Designing a small binder for sarcosine oxidase subunit gamma

Our target is the gamma subunit of sarcosine oxidase from Rhodobacterales, or possibly one domain of it.

Target sequence: MTDLSLAPVVTGPSEISHGAMQLSIDAPQNITALLPHPNCLDAVNTILKSDLGLKFPAPSEVVTHDTLRLIWNGLDHALLLGTSAPLAPLAPYALLADQSGALARFTLTGPDLAEVLARLCPLDLRPTAFGPWRSARSLLGHIDALFVTSDDEGHIEIFVMRSMAQSALTELTHAMQGVAARRSAAL

Starting binder, a 65-residue helical miniprotein: MSKDDYIISELFKELQNPENLKKSALKVYGDPDDPAYQELIKQLEKDPEPAGYNFIRFLYYQIFG

Predicted structure:
């Protein structure tokens, strides 16, 4: 039996560069979807605070403590990333679903981030429009995606279903090549 | 200015009406309750020129690029 967490996320290289932009790809482990049951948010928040130093995120919020992130992913839905912390106390108050290896994460880095994303995403993700420690559901070309920012303005994470990883790589590569070619022609 | 930039700028002059942009956004997403649609609408209402320009640039590259 083949463990899917060991299979490549995409065919070909998992790190690429075009111009000043870099892209890396992985399937993150230790990721849990957290969906509070109706009327259980206060109990969930009590446990998140006492056990993990977190709170359930407001819409579009990324909450962080130490190596942990709790990333808003839709109505009453967050992704917990970081360590495999014990989550059993949450179970009476929330649905917990292991998403380790279920998502492909694309990390796009560099000075032309906004221009690459503008080719693919209908949201304005520049720091002036979309501040640090935010998340948004949107599109990457035709692919449903979660965009996640941090305190590093030259850095963004893009999560897609793992089954869509090859298509997302193609879209991102094409946009990165286009921006790199445009920068080269301007010199 | 690149050929793409010129075309996008001309499309923005023609299509920048915020109500028309919201209609176009709904055609892209199909569901007004989709959180992705709602976030775009918030941007178009808060800061319509830069959000509208970005959205038109996205449409351009999806249709013509």

The site centres on a target loop, C121 to D124, with helix residues A118 to L120 on one side and a strand, A136 to L139, nearby. It offers greasy side chains, backbone groups for hydrogen bonding, and charges such as R119, D124 and R182. The binder's fourth helix meets the loop and helix through N54, F55, R57, F58, Y61 and Q62, while its other three helices add contacts around them.

All structures here are computed, and the effect of each swap is inferred from those models rather than measured. Each design is compared with the parent sequence, meaning the best so far. Swaps are always in the binder.

Does swapping A to V at position 51, F to M at 58 and Y to F at 61 make the association less stable?

Prediction: Yes, much less stable. In the parent, A51 grazes target D124, F58 rests on target L120, C121 and P122, and Y61 lies against target R119. The variant cannot be placed reliably. Losing the ring at 58 may matter, but the three swaps cannot be separated.

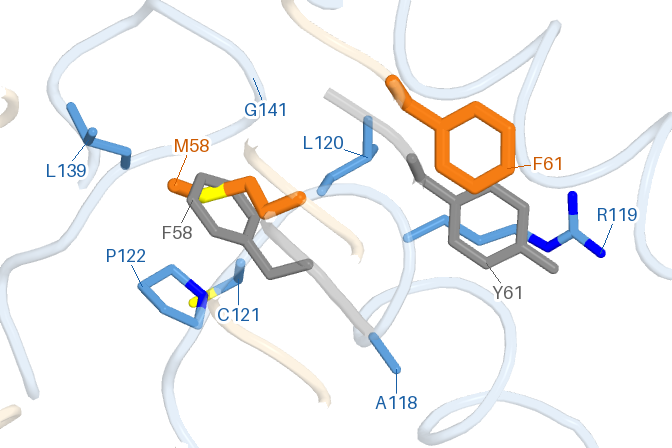
F to M at 58 and Y to F at 61 near target R119 to P122, with old side chains gray, new ones orange and target residues blue. In every panel, a dashed line is a polar contact in that particular model; the description keeps to bonds found in a majority of the models.

With E to L at position 39, N to G at 54 and Y to F at 61, does the binder hold the target less or more avidly?

Prediction: Far less avidly, with no dependable binding arrangement. The parent's N54 hydrogen-bonds to the backbone of target C121, P122 and L123. Glycine has no side chain to do this and tends to weaken helices, making it a plausible but unproven culprit.

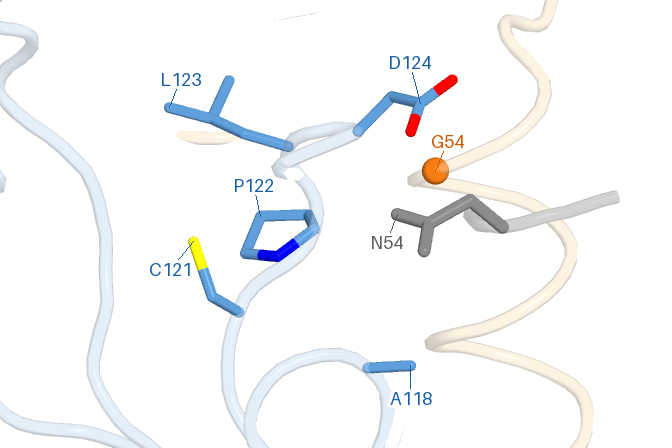
N to G at 54, beside target C121 to D124.

What is the effect, of E to R at position 39 with A to K at 51?

Prediction: Negative, and strongly so. The parent's E39 lies against target L123, and A51 is just within reach of target D124. The variant finds no convincing position. Added positive charge may sit poorly near the target's arginines.

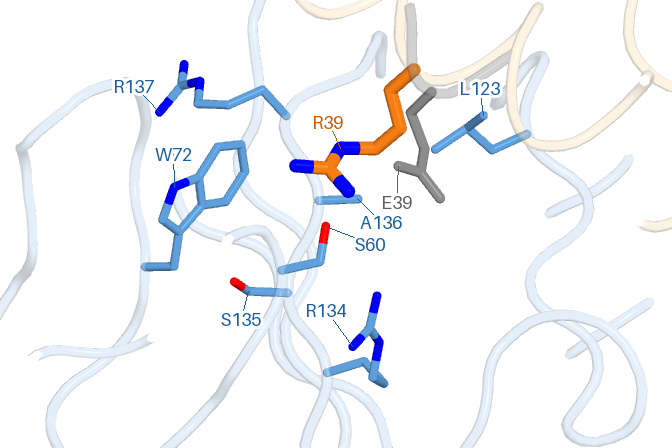
E to R at 39, overlaid on the parent's pose, near target L123, R134 and R137.

What do D to I at position 5, F to L at 58 and Q to M at 62 do to the interaction?

Prediction: They loosen it. The binder shifts, with L58 now on target L35, L95 and A97, and M62 brushing target Q99. Gone are the salt bridge from D5 to target R182 and the hydrogen bond from Q62 to the backbone of target R119. Neither hydrophobic replacement can make such bonds, which may help explain the move.

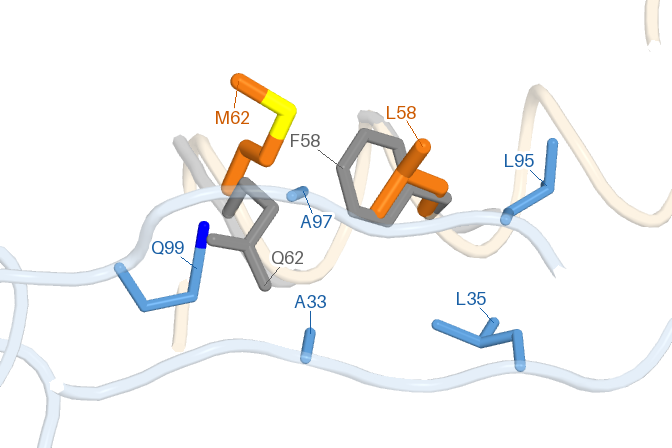
F to L at 58 and Q to M at 62, with the parent overlaid on the variant's pose, near target L35, L95, A97 and Q99.

Do Y to K at position 29 and E to K at 39 favour or disfavour binding?

Prediction: They disfavour it heavily, and no credible complex emerges. The parent's Y29 covers target L139 and hydrogen-bonds to target S138, while E39 meets target L123. Both lysines would bring charge to greasy contacts, a likely poor match.

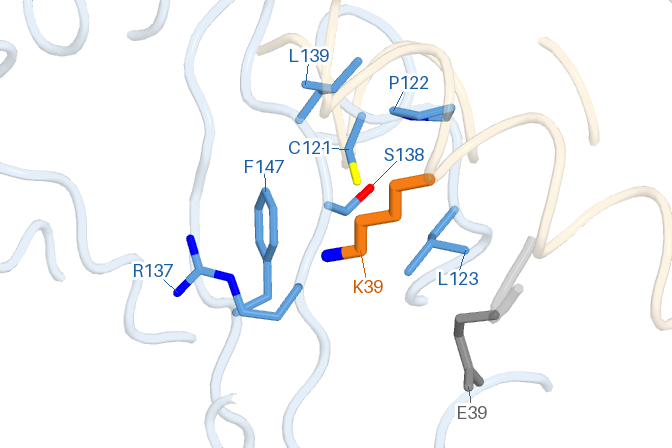
E to K at 39, overlaid on the parent's pose, near target L123 and R137.

If the parent acquires D to Q at position 5, E to P at 39 and Y to W at 61, which way does binding move?

Prediction: Downward, most likely. P39 still touches target L123 and W61 still meets target R119, but neutral Q5 loses target R182. F58 gains a backbone hydrogen bond to target A118, while Y29 loses its bond to target S138 and N54 its bond to target C121. Proline may also strain the third helix.

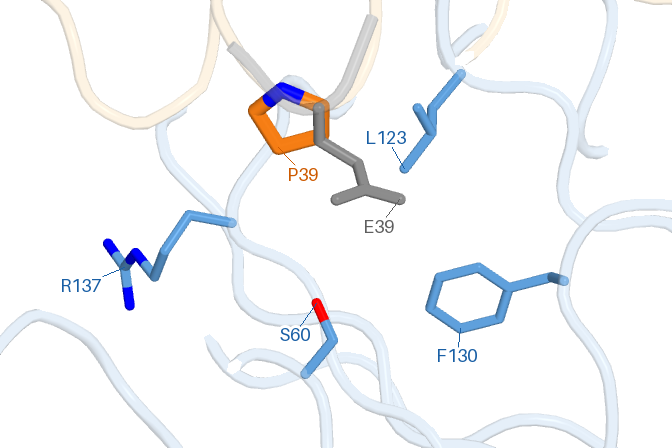
E to P at 39, near target L123, F130 and R137.

Does F to Y at position 58 make the association less stable?

Prediction: No, it becomes more stable. The ring keeps its seat on target L120, C121 and P122, and the added hydroxyl hydrogen-bonds to the backbone of target G141. This swap comes alone, so it earns the credit, probably by adding a polar anchor without sacrificing packing. This design becomes the parent.

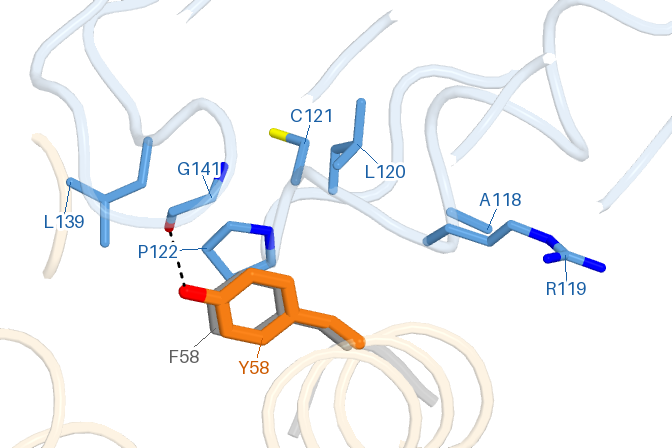
F to Y at 58, among target L120, C121, P122 and G141.

With Y to F at position 29 and P to R at 50, does the binder hold on less or more avidly?

Prediction: More avidly. F29 gives up the hydrogen bond to target S138 but stays on target P122 and L139. Where P50 hardly reached the target, R50 forms a salt bridge with its D124, hydrogen-bonds to its T128 and lies against its R126, despite the like charge. These gains plausibly outweigh the losses, which include the bond from N54 to target C121. Both swaps carry forward.

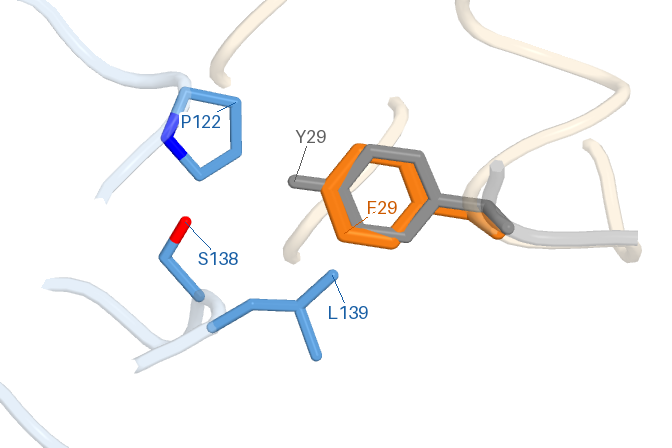
Y to F at 29, beside target P122, S138 and L139.

What is the effect of P to L at position 18, S to L at 24 and E to L at 39?

Prediction: Positive. In this parent, E39 touches target L123 and forms a salt bridge with target R134. L39 gives up that bridge and nestles against target L123 and A136, a natural setting for leucine. Positions 18 and 24 make no lasting target contact before or after, though they could help by steadying the second helix. All three swaps join the parent.

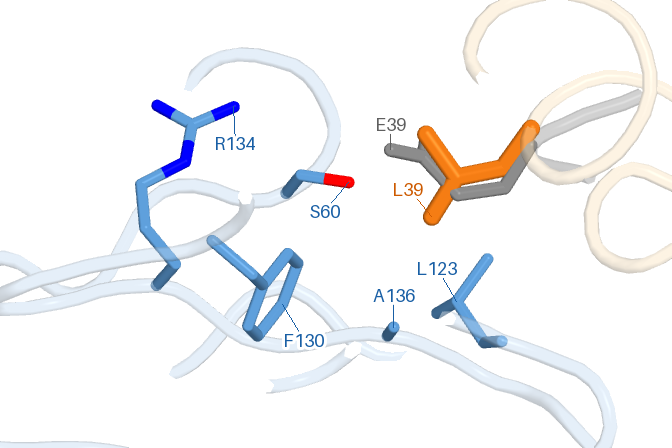
E to L at 39, near target L123, R134 and A136.

What do F to V at position 55 and Y to L at 61 do to the interaction?

Prediction: They loosen it greatly. F55 sat firmly on target P122, which the smaller valine scarcely reaches. L61 still touches target R119, but R50 loses its hydrogen bond to target T128. New packing elsewhere apparently cannot replace the two rings.

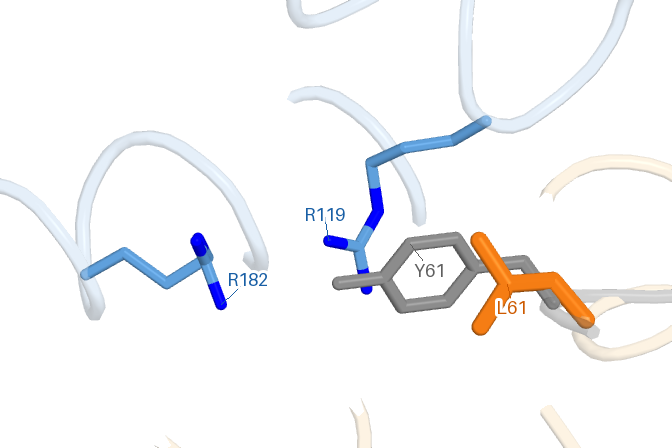
Y to L at 61, with target R119 and R182.

Does Y to T at position 61 favour or disfavour binding?

Prediction: It strongly disfavours binding. T61 still contacts target R119, and the binder's R57 trades a nearby like charge, target R126, for another, target R182. The contacts alone do not explain so large a drop. A broad aromatic face may suit an arginine much better than a short, branched side chain does.

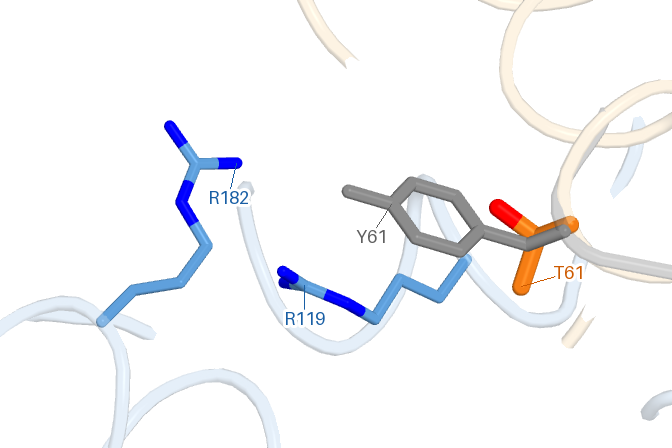
Y to T at 61, with target R119 and R182.

Suppose the parent acquires S to T at position 2: where does binding go?

Prediction: Probably nowhere; it stays about flat. Both small polar residues merely skim target R182 from the binder's tip. The parent keeps its serine.

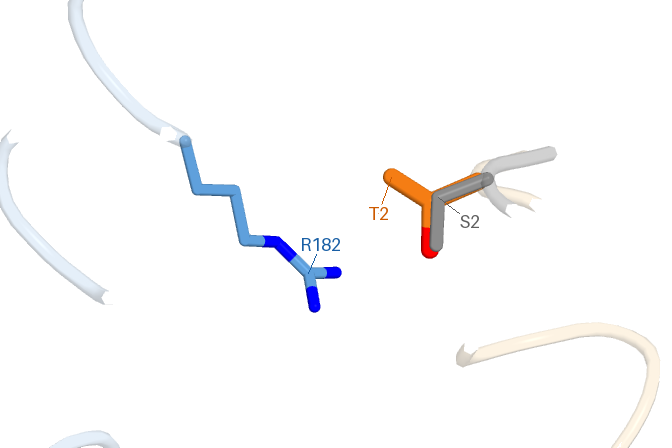
S to T at 2, near target R182.

Do V to E at position 28, Q to E at 43 and F to P at 55 make the association less stable?

Prediction: Yes, far less stable, with no trustworthy placement. The parent's V28 brushes target L139, and Q43 hydrogen-bonds to the backbone of target D124. Glutamate at 43 could repel that aspartate, while proline at 55 removes the ring on target P122 and may break the fourth helix.

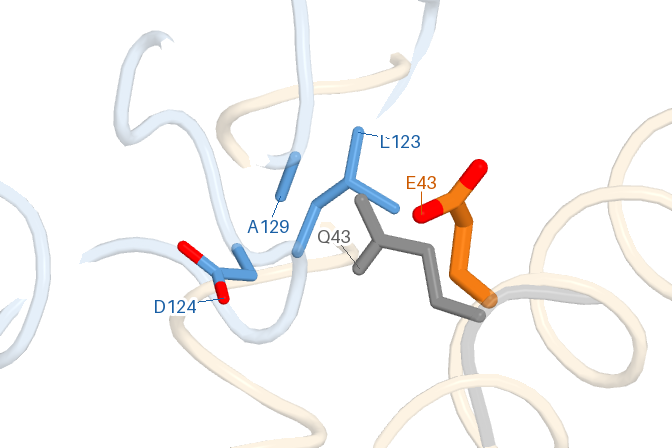
Q to E at 43, overlaid on the parent's pose, near target L123, D124 and A129.

With L to Q at position 40, Y to T at 58 and Y to H at 61, is binding less or more avid?

Prediction: Much less avid. Q40 keeps the contact with target P122 and adds hydrogen bonds to the loop backbone. T58 bonds to the backbone of target A118 and C121 instead of G141, and H61 stays on target R119. However, F29 leaves target P122 and L39 leaves target L123. Extra hydrogen bonds seem a poor trade for hydrophobic bulk here.

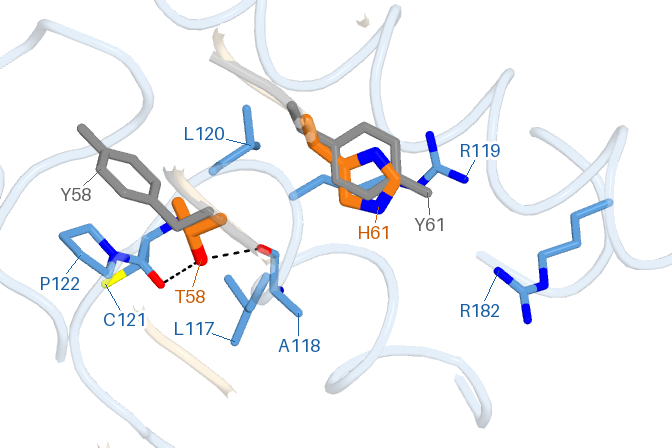
Y to T at 58 and Y to H at 61, along target L117 to P122.

What is the effect of D to E at position 4, L to F at 40 and Y to F at 58?

Prediction: Negative. E4 gains a salt bridge with target R182, but F40 only grazes target P122, where leucine fitted closely. F58 keeps its packing and loses the hydrogen bond to target G141. The decline agrees with the earlier single swap at 58, although the others may contribute.

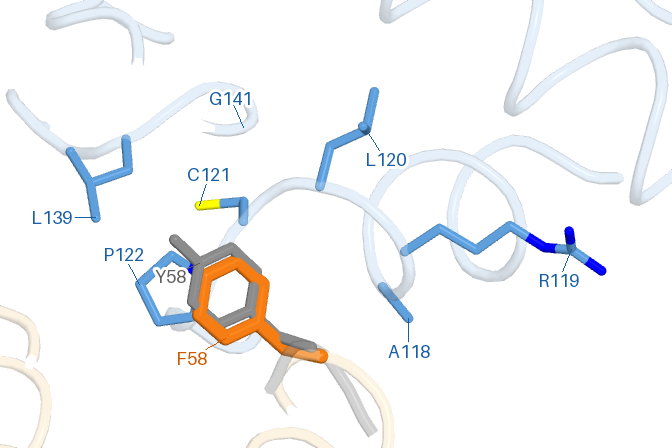
Y to F at 58, among target L120, C121, P122 and G141.

What do L to F at position 39, R to D at 50 and Y to E at 58 do to the interaction?

Prediction: They loosen it severely, leaving no reliable bound model. Judging from the parent, D50 would face target D124 with a like charge, E58 would put a charge where a ring covers target L120 to P122, and F39 might crowd target L123.

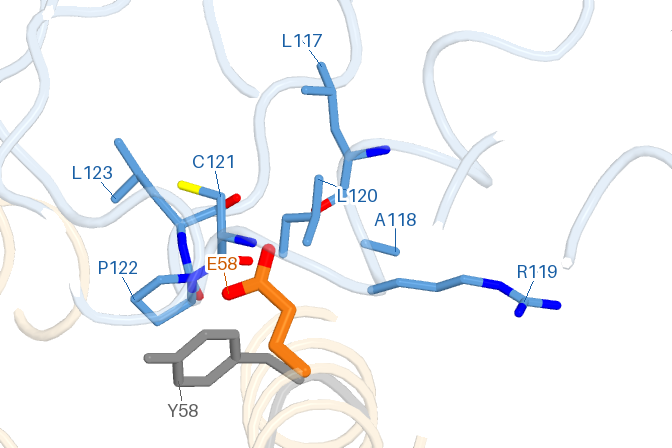
Y to E at 58, overlaid on the parent's pose, along target L117 to L123.

The best design overall is therefore the parent carrying L18, L24, F29, L39, R50 and Y58. Its interface is confidently modelled, and it is predicted to bind far better than the starting binder.

Final sequence: MSKDDYIISELFKELQNLENLKKLALKVFGDPDDPAYQLLIKQLEKDPERAGYNFIRYLYYQIFG

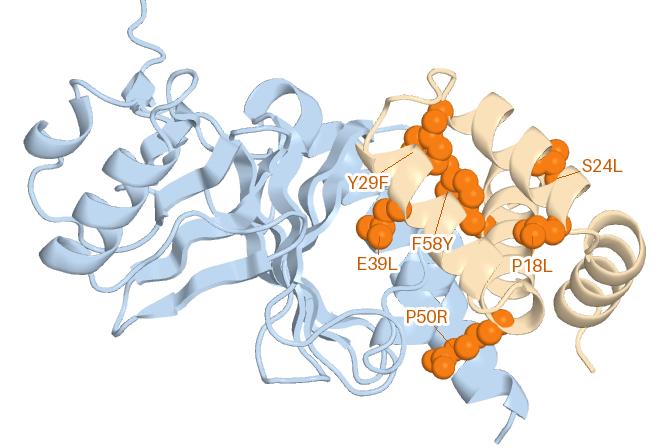
The whole final complex, with the target pale blue, the binder pale orange and side chains that differ from the start as orange spheres.

So what does this target want? The predictions favour hydrophobic cover around its P122 and L123, supplied by the binder's F29, L39, L40 and F55. They favour tyrosine at 58, which both packs and reaches the backbone of target G141, and tyrosine at 61 against target R119. Those two positions have the clearest support, each having been swapped alone.

Around this core, the favoured design keeps the amides of Q43, N54 and Q62 bonded to target backbone, and pairs R50 with target D124 and D5 with target R182. On weaker evidence from combined swaps, the predictions argue against shrinking the aromatic residues, placing positive charge at 29 or 39, setting acids beside target D124, and putting proline or glycine at contact positions within the helices.